User: The target is dUTP diphosphatase from the Bacillus cereus group: MKIDFMINMQELLDSEEFSARDITREETREYRLLNLVSCLTECMNIWGQFKYPHVEVESLNTGNATSKKFLESYIEGLGYVLSVCKDDEVEGENVNTNKAFTMTRQFFLLLQQVEKVREEKDGFTTRWLLDMYVGIGELAGYTLTEIEEAFSTYTIDKVAVLRNEG
The starting design is an 84-residue minibinder: MITAKELIEFGKKLLPNKSDLDLFLRFLSVFSGDDDDFEFDPVEVRGLAAFLWLKVVVRGQYDSLSDDNKKEFEDFVEKYVNAQ

Predicted complex (target, then binder):
Amino acid sequence: MKIDFMINMQELLDSEEFSARDITREETREYRLLNLVSCLTECMNIWGQFKYPHVEVESLNTGNATSKKFLESYIEGLGYVLSVCKDDEVEGENVNTNKAFTMTRQFFLLLQQVEKVREEKDGFTTRWLLDMYVGIGELAGYTLTEIEEAFSTYTIDKVAVLRNEG
Amino acid sequence: MITAKELIEFGKKLLPNKSDLDLFLRFLSVFSGDDDDFEFDPVEVRGLAAFLWLKVVVRGQYDSLSDDNKKEFEDFVEKYVNAQ
């Protein structure tokens, strides 16, 4: 997964969205991070294993309908991560995915890293967020190829809507 | 500046899969409409180049390209993506 190409694809979507709404990259950083948390929360709710009285071990690939809903929220959140990667001038050729042992631990690490990115505005801190965010996609059972394909489709669809809605 | 006509011709060389080519051409038309002379700005070109790269590399089609087409793709990326 080439970092620069993923950021460039998101930059195109950001440019269309900022223009359509008459807003700037600078003024929206914290809102983009909150939207990322919203996407993570939706992924968490679909994953569901933390909820009482849930006692079943949920498969990371639980079925087409459940997997599709998780992937949709996950891909939107990836867009917000990449958007902030542009802000912080994240560098490197390929994502180096970073996975904790469990989904629960990964969610907590991601939430912690989002707050660090909000405060530090540092390319290394934001690169860690990217690596861990892609990592939770692999923990959920998606390949890097599936993530890239889904993201490219998401980007095209969003840009087409923005341009058609004017 | 690169035109819609130049990108259409470039996509036809690099995307032998009809579904991928059709998707790329639809994406170009979101910006250009039916205007072959439409000129894409640097942000648009970087995003379109990233899309093209994903379809070529991720689909495993890059190694099946002719050496001339590989060089054209690499030269395109250098000129319009890396030179930014």
How does it sit?

Advisor: Mainly, its second and third helices lie against target helices. From helix 2, L23, F27, V30 and F31 cover a largely hydrophobic patch around the target's L12, I156 and V159. From helix 3, A50, W53 and L54 cover the target's F5 and M9. Salt bridges join binder E44 to target R163, binder R46 to target E11, and binder K55 and R59 to target E149. All structures and outcomes here are computed, not measured.

User: Is the F31L/G47S mutant predicted to be the better binder?

Advisor: No, it is predicted comparable, so the starting design stays. Leucine keeps target L12 and makes a backbone hydrogen bond with R163, but gives up the ring's packing against V159 and R163. Serine rests on target L12, which glycine only grazed, perhaps compensating.

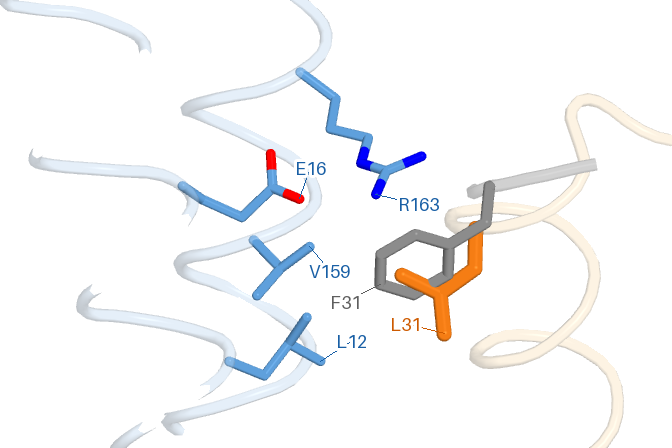
F31L beside target L12, E16, V159 and R163, with the old side chain gray, the new one orange and target residues blue. Dashes in these pictures mark polar contacts in a single prediction; the text follows the consensus of the predictions, so the two can differ.

User: Is V30I/F31L/L48F/F51T expected to keep, gain or lose binding?

Advisor: It is likely to lose a great deal. The mutant cannot be placed reliably, so its contacts are unknown. Removing the rings that cover target L12 and I156 is a plausible cause.

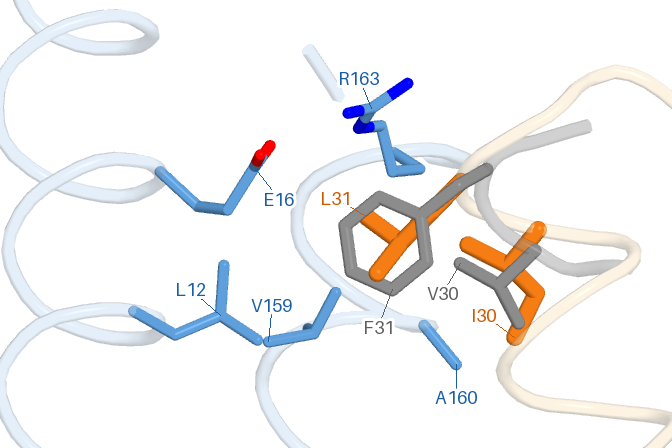
F31L and V30I beside target L12, E16, V159, A160 and R163.

User: Suppose R26Y/A50S is introduced. What happens to binding?

Advisor: It is predicted to improve, making this the running best. Arginine had no lasting contact, whereas tyrosine lies against target I156 and A160. Serine keeps target F5 and trades packing on M9 for a hydrogen bond to N8. Either mutation could be responsible.

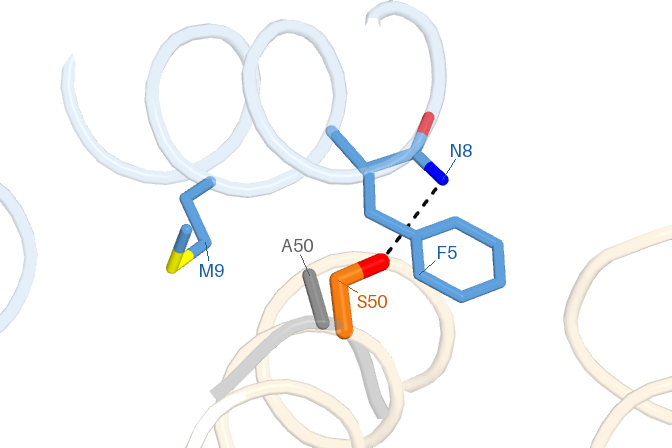
A50S beside target F5, N8 and M9.

User: Were that design to carry V43Y/L54N, how would it fare?

Advisor: Likely far worse than the running best, with no dependable pose. Binder V43 rested on target E11, and binder L54 on target E148 and S152. Added bulk at one or polarity at the other may unsettle helix 3.

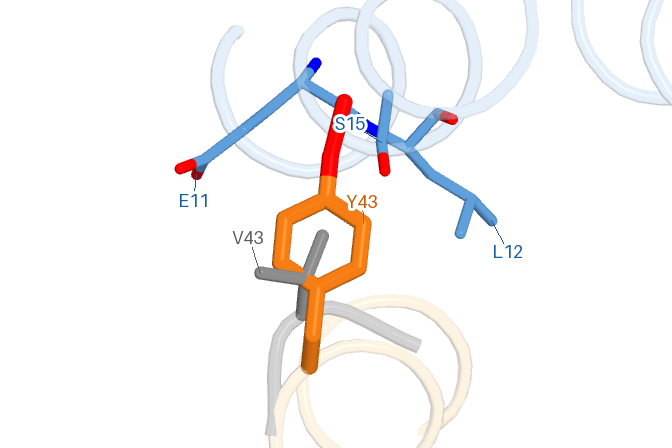
V43Y beside target E11, L12 and S15.

User: Is L23Q/N82Y predicted to bind better?

Advisor: Yes, it is predicted better, and both mutations join R26Y/A50S in the running best. Glutamine preserves leucine's contact with target I156. In helix 4, tyrosine packs against target F5, which asparagine hardly reached. That aromatic contact may explain the gain, though neither mutation appears alone.

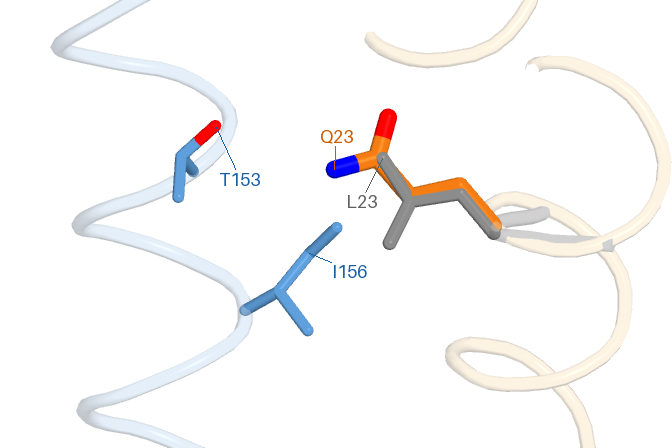
L23Q beside target T153 and I156.

User: Should I expect F27Y/G47P to keep, gain or lose binding?

Advisor: A large loss is predicted. The pose shifts: residue 27 leaves target L12 and V159, keeps I156 and hydrogen-bonds to D157. Residue 47 moves from the fringe of target N8, M9 and L12 to V159 and R163. Proline may distort helix 3, or the new hydroxyl may suit the hydrophobic patch poorly.

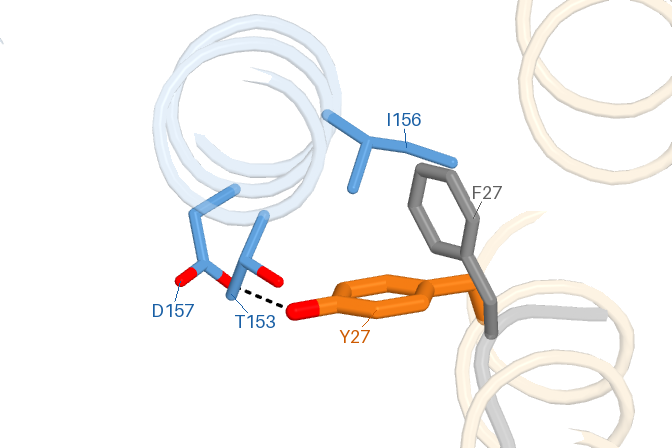
F27Y beside target T153, I156 and D157, with the old binder laid onto the new pose.

User: What happens if V30Q/W53L/L54I/R59K goes in?

Advisor: Binding is predicted to weaken. Glutamine loses target V159 while making a backbone hydrogen bond with R163, and leucine keeps target F5 but loses K2. Isoleucine moves from target E148 and S152 to F5 and M9, while lysine drops the salt bridge to target E149. Binder Y82 also leaves target F5, so the cost may be shared.

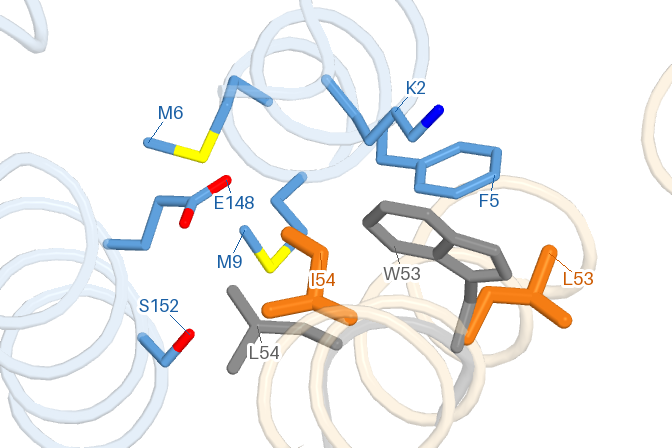
L54I and W53L beside target K2, F5, M6, M9, E148 and S152.

User: How would F31N/E44R fare against the running best?

Advisor: Likely much worse, and no trustworthy pose emerges. Asparagine removes the ring covering target L12, V159 and R163. Arginine reverses the charge that paired with target R163. Either could disrupt this corner of the interface.

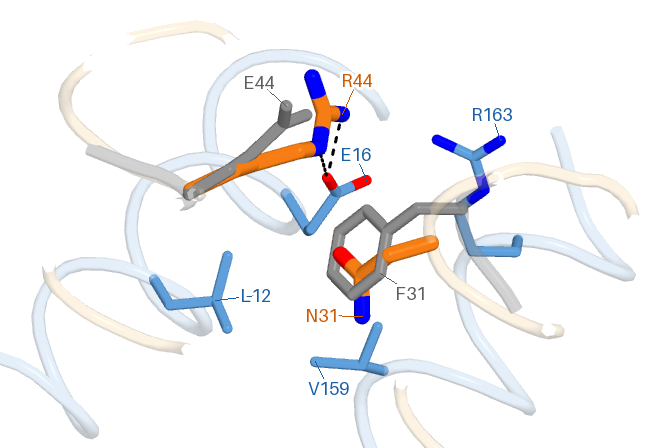
F31N and E44R beside target L12, E16, V159 and R163.

User: Is S50V/R59K predicted to be the better binder?

Advisor: No, it is predicted far worse. Valine keeps target F5 and adds M9, but cannot make serine's hydrogen bond to N8. Lysine again scarcely reaches target E149. The added packing apparently cannot offset the lost polar contacts.

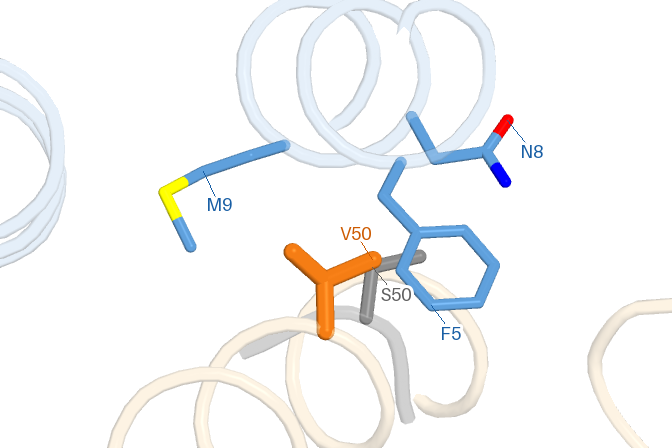
S50V beside target F5, N8 and M9.

User: Is F31Y/L48F expected to keep, gain or lose binding?

Advisor: It is expected to lose heavily. Tyrosine retains phenylalanine's contacts and hydrogen-bonds to target E16, but binder E44 loses its salt bridge to target R163. Residue 48, formerly brushing target L12, has no stable contact. The hydroxyl may disturb the neighboring charges, though the contacts explain so large a drop poorly.

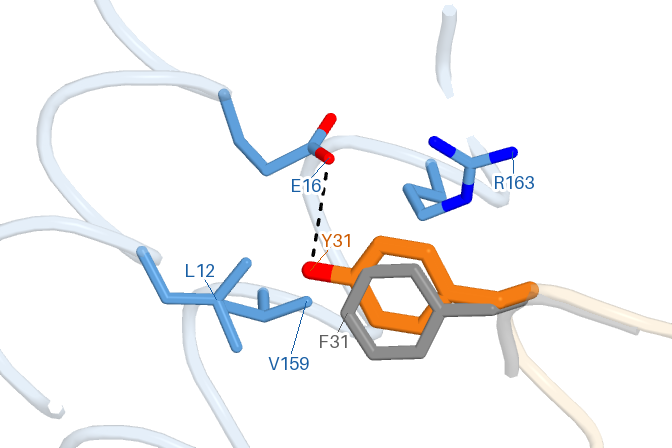
F31Y beside target L12, E16, V159 and R163.

User: Suppose the binder takes E44Y/S50L. What happens?

Advisor: Predicted binding weakens sharply, and the placement becomes uncertain. Tyrosine lacks the charge to pair with target R163, while leucine puts a bulky nonpolar group where serine bonded to target N8. Both may matter.

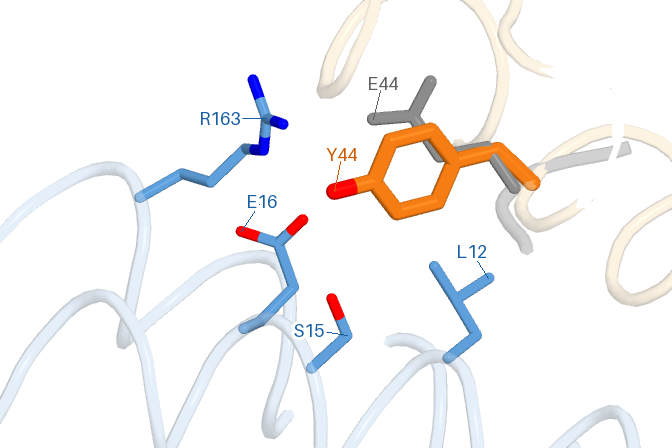
E44Y beside target L12, S15, E16 and R163, with the mutant laid onto the earlier design's pose.

User: Were it to carry V43Y/E44V/V58K/V81I, how would it compare?

Advisor: Likely far worse than the running best. Tyrosine leaves target E11 for L12, S15 and a hydrogen bond to E16. Valine at 44 keeps target L12 but forfeits the R163 salt bridge, one plausible cause. Lysine keeps target E148 but loses T145, and isoleucine stays on target F5.

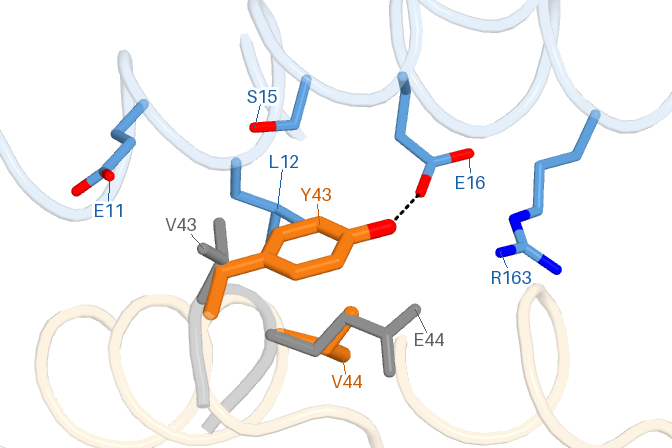
V43Y and E44V beside target E11, L12, S15, E16 and R163.

User: Is V43M/Y82R predicted to bind better?

Advisor: No, it is predicted much worse. Methionine keeps target E11 and adds S15. Arginine abandons target F5 for salt bridges to D4 and E93, near the like-charged K2. These may be a poor exchange for aromatic packing, or position 43 may resist larger residues.

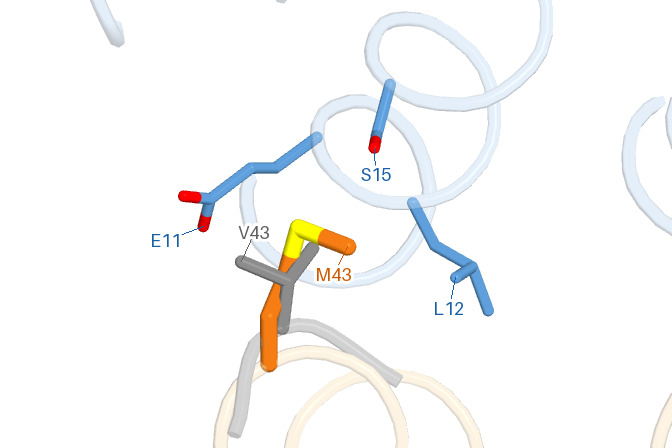
V43M beside target E11, L12 and S15.

User: Would F31W/W53M be expected to keep, gain or lose binding?

Advisor: A large loss is expected. Tryptophan at 31 adds target E16 to phenylalanine's contacts, while methionine keeps target F5 but loses K2. Binder Y26, F27 and V30 lose target I156, L12 and V159 respectively, suggesting that the larger ring displaces helix 2.

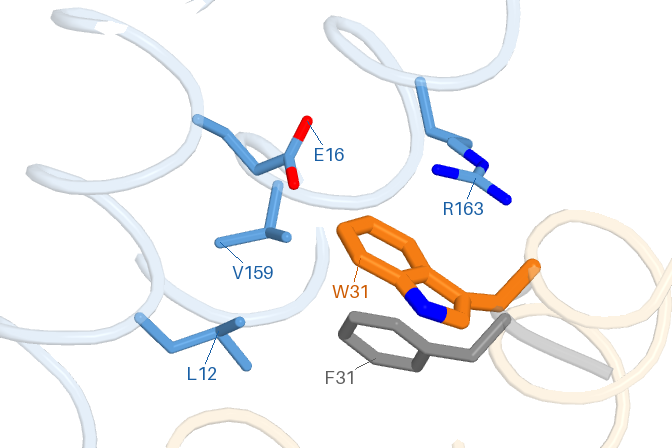
F31W beside target L12, E16, V159 and R163.

User: What happens to binding with S19A/V30L/W53Y/V58S?

Advisor: It is predicted to improve, giving a new running best. Serine at 58 replaces packing on target T145 and E148 with a hydrogen bond to E148, which may suit that acidic edge. Leucine keeps target V159 and A160 but loses R163, and tyrosine preserves tryptophan's contacts with target K2 and F5. Residue 19 has no persistent contact either way. No single mutation can be credited.

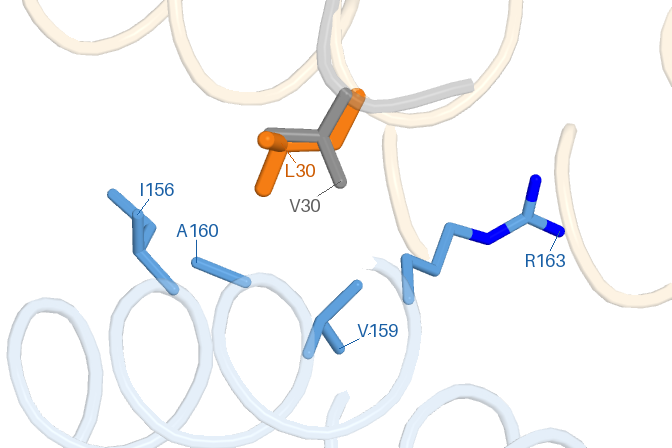
V30L beside target I156, V159, A160 and R163.

User: Which design is best overall?

Advisor: The one carrying S19A/L23Q/R26Y/V30L/A50S/W53Y/V58S/N82Y, which has a confidently modelled interface and is predicted to bind far better than the start: MITAKELIEFGKKLLPNKADLDQFLYFLSLFSGDDDDFEFDPVEVRGLASFLYLKVVSRGQYDSLSDDNKKEFEDFVEKYVYAQ

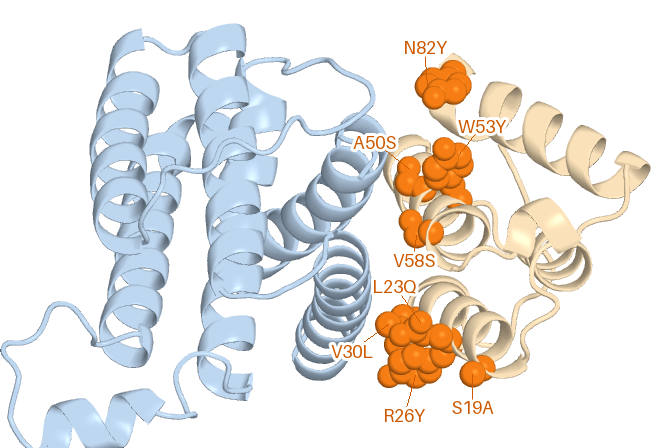
The final complex, with the target pale blue, the binder pale orange and side chains that differ from the start as orange spheres.

User: What does this target want from a binder?

Advisor: The predictions favor hydrophobic cover of two patches. Binder Y26, F27, L30, F31 and F51 cover the surface formed by target L12, I156, V159 and A160, while binder Y53, L54, V81 and Y82 surround target F5. Around these, they favor polar partners: binder Q23, S50 and S58 hydrogen-bond to target T153, N8 and E148, and binder E44, R46 and K55 pair with target R163, E11 and E149, respectively.

Because the mutations come in groups, the warnings are inferences. The predictions favor phenylalanine at 31, where leucine can be tolerated, and disfavor asparagine, tyrosine or tryptophan there. They also argue against enlarging V43, replacing E44, putting valine or leucine at 50, introducing proline into helix 3, or trading the ring at 82 for a charge.